Engineer: What is the target, and where does the binder sit on it?

Analyst: It is a peptidase A2 domain-containing protein from Paenibacillus, possibly just one domain of it. The modelled site spans a helix, neighboring strands and loops, mixing hydrophobic and acidic side chains.

Engineer: Here is the target sequence: MKLNMIYGLPFVDAVFSHRGKEITVSNVLIDTGSATTLLSAEIALELGLEPELTDTIQTMRGVGGKEFVYEKNLDKLTLDSASILEYTIQIGDMDYGIHINAIIGTDFLTNAKIVVDLSELEIYVKVK

The starting binder is this nanobody: EVQLVESGGGLVQAGGSLRLSCVASGINTSGHTMAWYRQPPGNERDWVATISGSYTKYADSVKGRFTVSRDNAKNTLYLQMNSLEPEDTATYYCWDFRRNIWGQGTLVTVSS

Numbering runs sequentially along each chain, with no antibody scheme. How should I read the outcomes?

Analyst: The structures are computed, and every verdict on binding is a prediction from those models, not a measurement. Each design is compared with the best design so far.

Engineer: What does T50L do in the binder's CDR2?

Analyst: Predicted binding is reduced. Threonine rests against target L45, and leucine reaches target P51 as well. However, binder S54 loses its side-chain hydrogen bond to target E42, and other contacts rearrange. The larger side chain may unsettle its neighbors, and T50 stays.

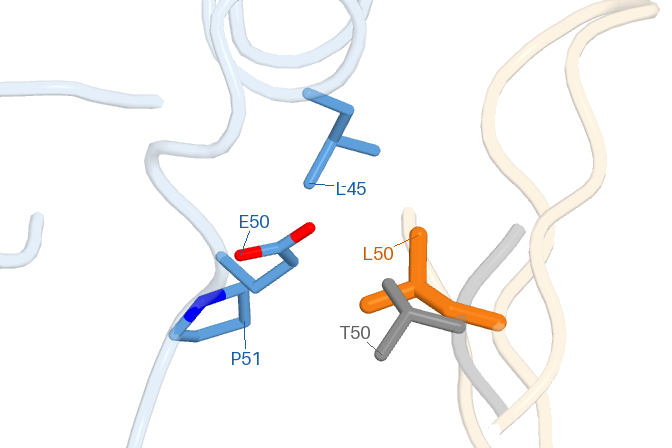
T50L near target L45, E50 and P51, with the old side chain gray, the new one orange and target residues blue. These views use one predicted model apiece and draw its polar contacts as dashes; some don't hold up in repeat predictions, and the text doesn't count them.

Engineer: How about T33F in CDR1 with R98P in CDR3?

Analyst: The pair is strongly disfavored by the calculation, and no reliable pose emerges. Binder T33 hydrogen-bonds to target D93, while binder R98 forms salt bridges with target E67 and D95 and a backbone hydrogen bond with target F68. Phenylalanine has no hydroxyl, and proline has neither a charge nor a backbone NH. Either edit could be responsible.

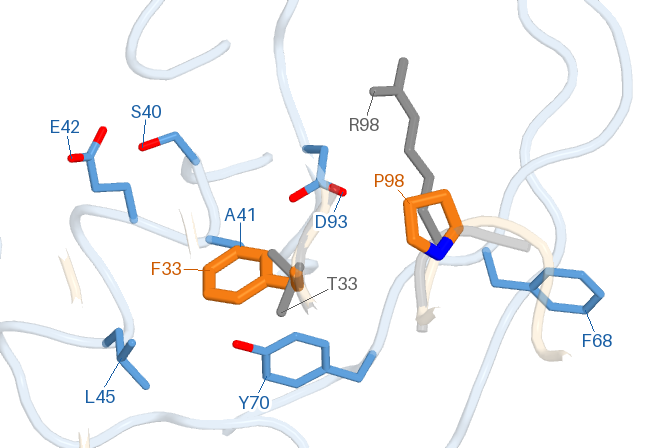
T33F and R98P laid onto the earlier design's pose, near target residues including A41, F68, Y70 and D93.

Engineer: And Y55T in CDR2?

Analyst: The predicted effect is positive. Tyrosine lies against L45 and E46 on the target helix. Threonine keeps only L45, but binder S52 now reaches that leucine too, so a smaller residue may let the loop settle closer. Y55T is carried forward.

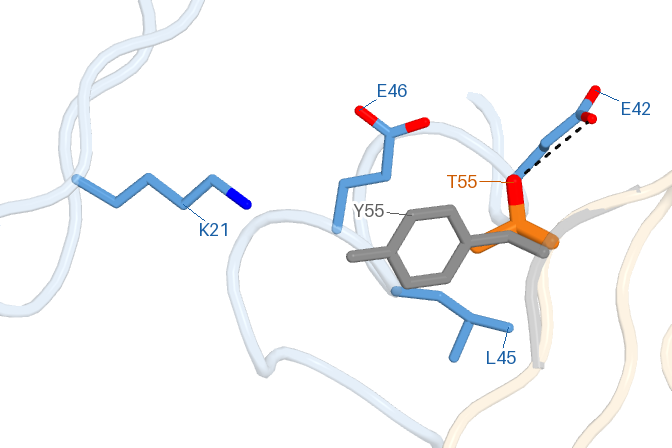
Y55T beside target K21, E42, L45 and E46.

Engineer: What happens with S52A in the same loop?

Analyst: Predicted binding is improved. Serine touches target A41, E42 and L45 and hydrogen-bonds to the E42 backbone. Alanine gives up E42 and keeps the two nonpolar partners, which plausibly suit a methyl group better than a hydroxyl. The best design so far now carries Y55T and S52A.

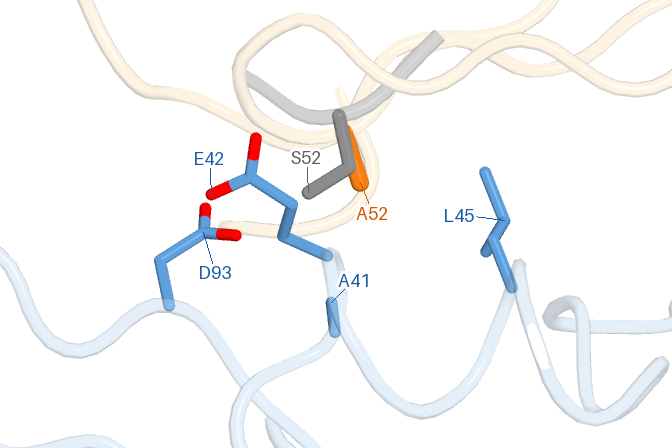
S52A with target A41, E42, L45 and D93.

Engineer: What about H32F in CDR1?

Analyst: It is computed to be highly unfavorable. Histidine only grazes target D93, whereas phenylalanine presses against both D93 and D95. Binder R98 loses its packing against D93, and binder W95 loses target L53. A nonpolar ring probably makes a poor neighbor for these carboxylates.

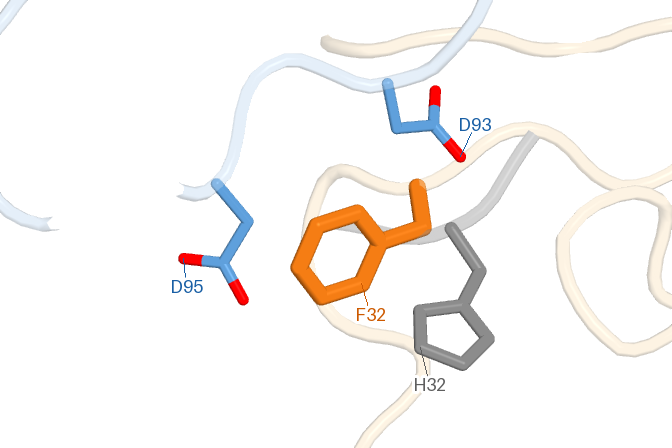
H32F next to target D93 and D95.

Engineer: Suppose G53L in CDR2 is combined with N100I in CDR3.

Analyst: Predicted binding is sharply reduced. Binder G53 just brushes target E42, and leucine there finds no lasting partner. Isoleucine at 100 extends asparagine's contact with target F68 to I57, V69 and Y70. But the pose shifts, and binder W47 loses target E50. The added hydrophobic contact does not rescue the pair, and neither edit can be blamed alone.

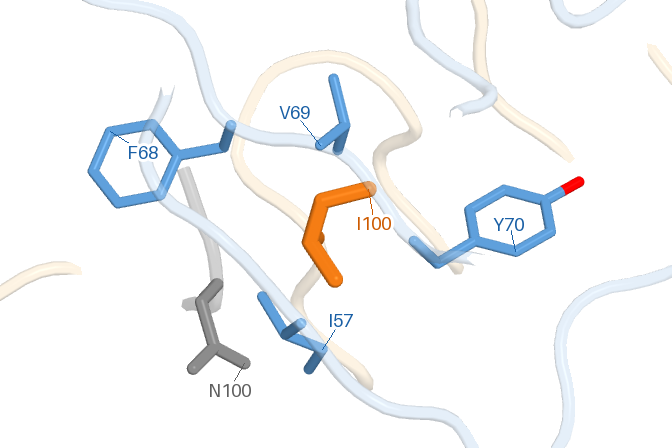
N100I with target I57, F68, V69 and Y70.

Engineer: How does S54K fare in CDR2?

Analyst: Predicted binding is essentially unchanged. Serine hydrogen-bonds to target E42 through both its backbone and its side chain. Lysine keeps just the backbone bond and forms no salt bridge, despite the nearby acid. S54 stays.

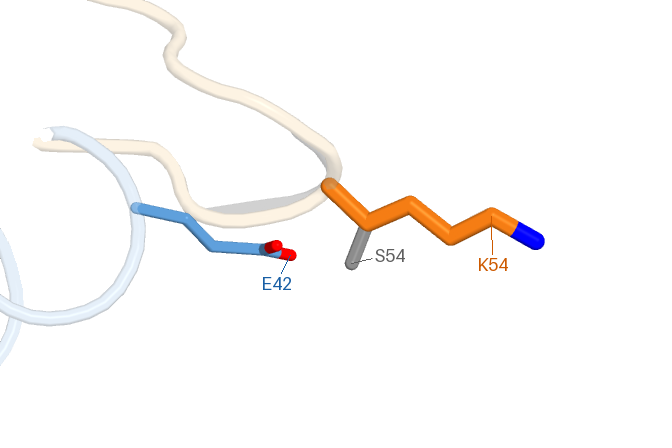
S54K beside target E42.

Engineer: What about K57Y, at the end of CDR2, with F97G in CDR3?

Analyst: The predicted effect is strongly negative, and the model finds no dependable pose. Binder K57 has a salt bridge to target E50 and a hydrogen bond to the backbone of target G48. Binder F97 fits among target P51, I57, F68, V69 and Y70. The edits remove a charge and a hydrophobic anchor together, so their costs cannot be separated.

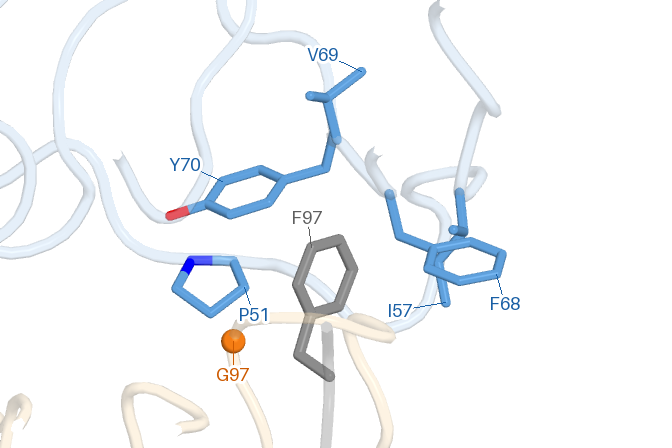
F97G with target P51, I57, F68, V69 and Y70.

Engineer: And T29S in CDR1?

Analyst: The predicted effect is neutral. Neither threonine nor serine makes persistent contact with the target, so the lost methyl group seems to matter little. T29 stays.

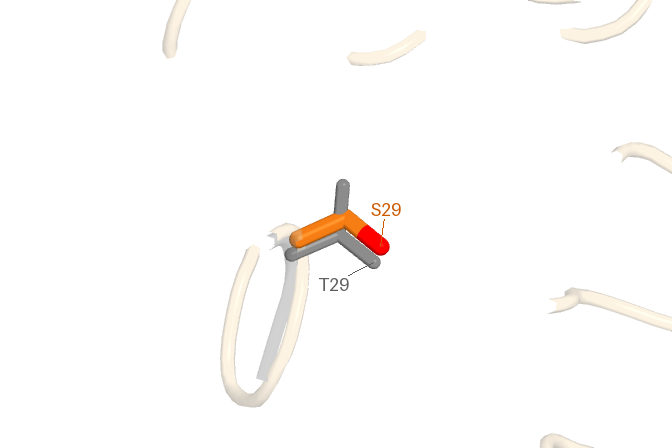
T29S, with no target residue close enough to be drawn.

Engineer: What does R98N do in CDR3?

Analyst: The calculation disfavors it heavily. Arginine's salt bridges to target E67 and D95 and its backbone bond to target F68 give way to a hydrogen bond with target D93. Binder T33 also loses its hydrogen bonds to D93. Asparagine likely lacks the reach and charge this acidic patch calls for.

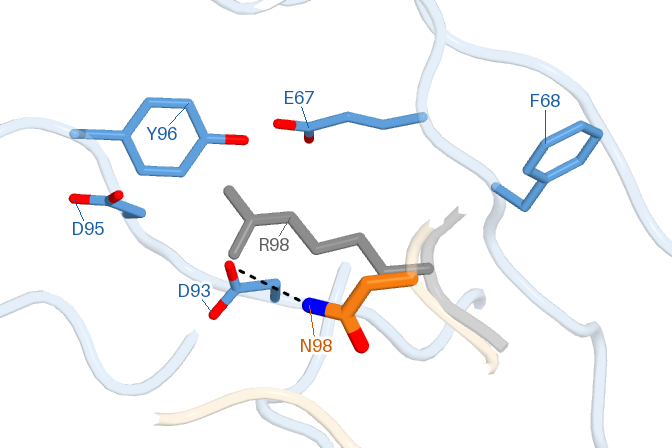
R98N among target E67, F68, D93, D95 and Y96.

Engineer: And R98D?

Analyst: Predicted binding is greatly reduced, with no trustworthy pose. Aspartate would put a negative charge where arginine pairs with target E67 and D95, so repulsion is a reasonable inference. R98 stays.

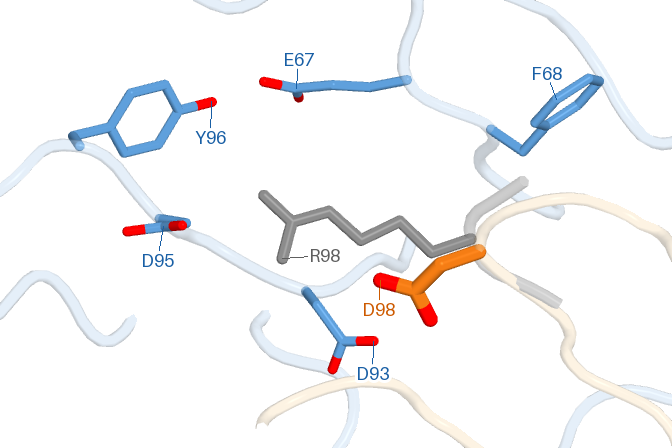
R98D with target E67, F68, D93, D95 and Y96.

Engineer: How does T33L fare in CDR1?

Analyst: Predicted binding stays about level. Leucine loses threonine's side-chain hydrogen bond to target D93 but keeps the backbone bond and the contact with target P51. It also reaches target A41 and Y70, so new packing may offset the lost bond. T33 is retained.

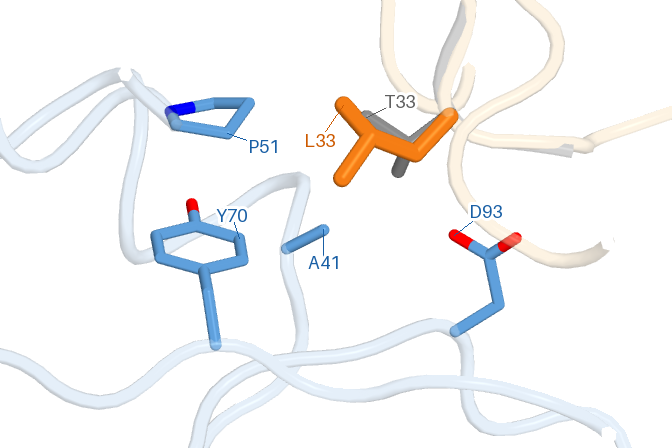
T33L with target A41, P51, Y70 and D93.

Engineer: What about S54R in CDR2?

Analyst: The calculation neither favors nor disfavors it. Like lysine, arginine loses serine's side-chain bond to target E42, keeps the backbone bond and forms no salt bridge. The backbone appears to be what counts here, and S54 stays.

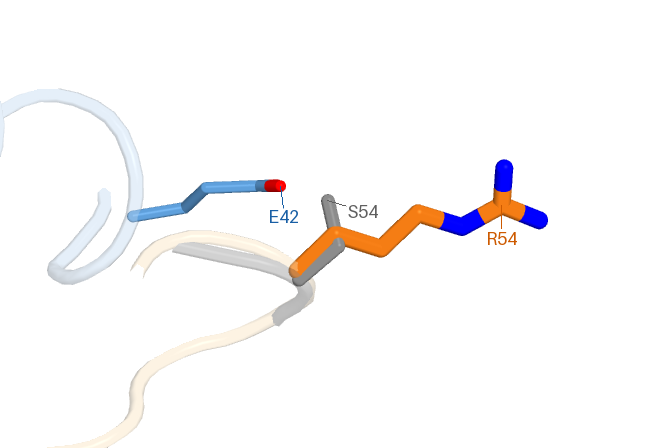
S54R beside target E42.

Engineer: What happens with F97Y in CDR3?

Analyst: It is computed to be very unfavorable. Tyrosine keeps target P51, V69 and Y70 and hydrogen-bonds to the backbone of the latter two, but loses phenylalanine's contacts with target I57 and F68. Accommodating the hydroxyl may pull the ring out of position.

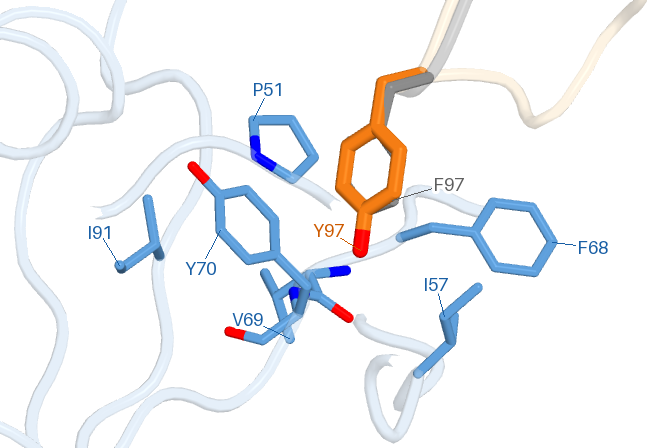
F97Y among target P51, I57, F68, V69, Y70 and I91.

Engineer: And F97W?

Analyst: The predicted effect is markedly negative. Tryptophan keeps target P51 and Y70 but trades I57, F68 and V69 for I91 and G92. Binder W47 also loses target E50. As with tyrosine, a side chain larger than phenylalanine seems to fit poorly.

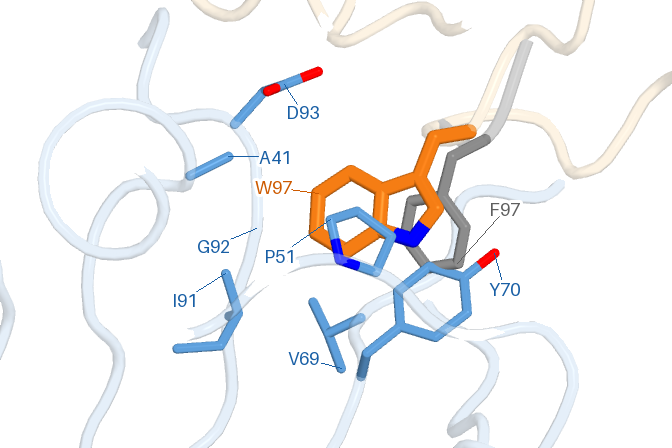
F97W with target residues including P51, V69, Y70, I91 and G92.

Engineer: How about F97L with R99K, both in CDR3?

Analyst: The pair is favored by the calculation and is carried forward. Leucine touches only target V69 and Y70. Lysine gives up arginine's hydrogen bonds to the backbone of target G64 and K66, and merely skims K66, E67 and F68. Binder R98 loses its salt bridge to target E67, and binder W95 loses target L53.

In return, framework Y37 hydrogen-bonds to the backbone of target P51, and framework R45 meets target L53. Those gains also appear with T50L, so the contacts do not fully explain the result, and neither edit can take the credit alone.

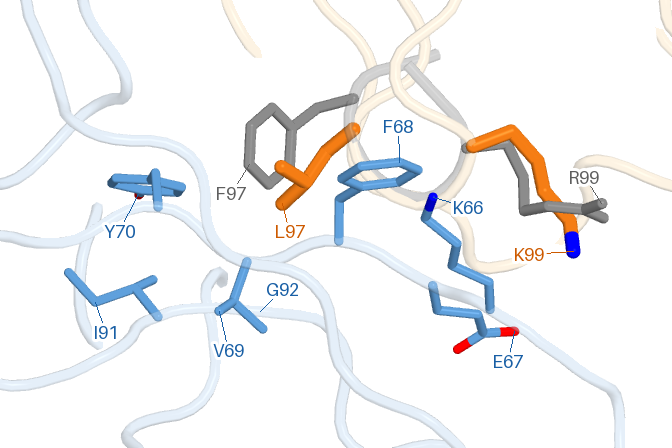
F97L and R99K near target K66, E67, F68, V69, Y70, I91 and G92.

Engineer: Which design is best overall?

Analyst: The one carrying S52A, Y55T, F97L and R99K. Its predicted binding is far better than that of the start, and its interface is modelled with confidence.

Its sequence is: EVQLVESGGGLVQAGGSLRLSCVASGINTSGHTMAWYRQPPGNERDWVATIAGSTTKYADSVKGRFTVSRDNAKNTLYLQMNSLEPEDTATYYCWDLRKNIWGQGTLVTVSS

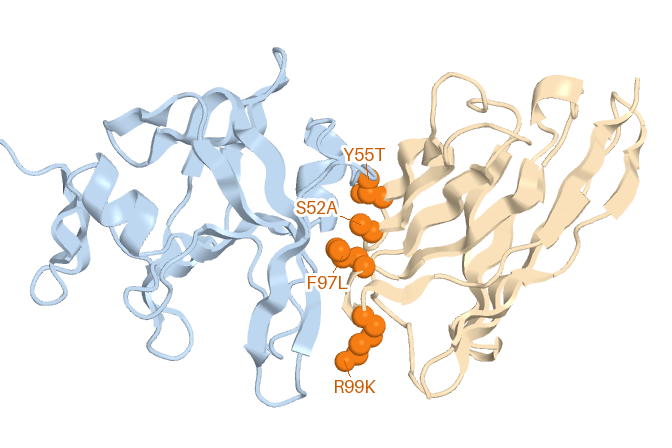
The whole final complex, with the target pale blue, the binder pale orange and side chains that differ from the start as orange spheres.

Engineer: So what does this target want from a binder?

Analyst: The predictions favor arginine at binder position 98, pairing with the acidic patch around target D93 and D95 and backbone-bonding to target F68. Binder position 33 also holds D93, with threonine or leucine. At 97 they favor a hydrophobic side chain no larger than phenylalanine against target V69 and Y70, with leucine assessed only alongside K99.

Against the target helix, they favor compact residues: binder T50, A52 and T55 around target L45. Binder position 54 bonds to target E42 through its backbone and accepts serine, lysine or arginine. Framework Y37, R45 and W102 cover target L53.

The predictions argue against asparagine or aspartate at binder position 98, tyrosine or tryptophan at 97, phenylalanine at 32 and leucine at 50. Extra contacts alone do not reliably improve predicted binding, and the favored edits all make side chains smaller.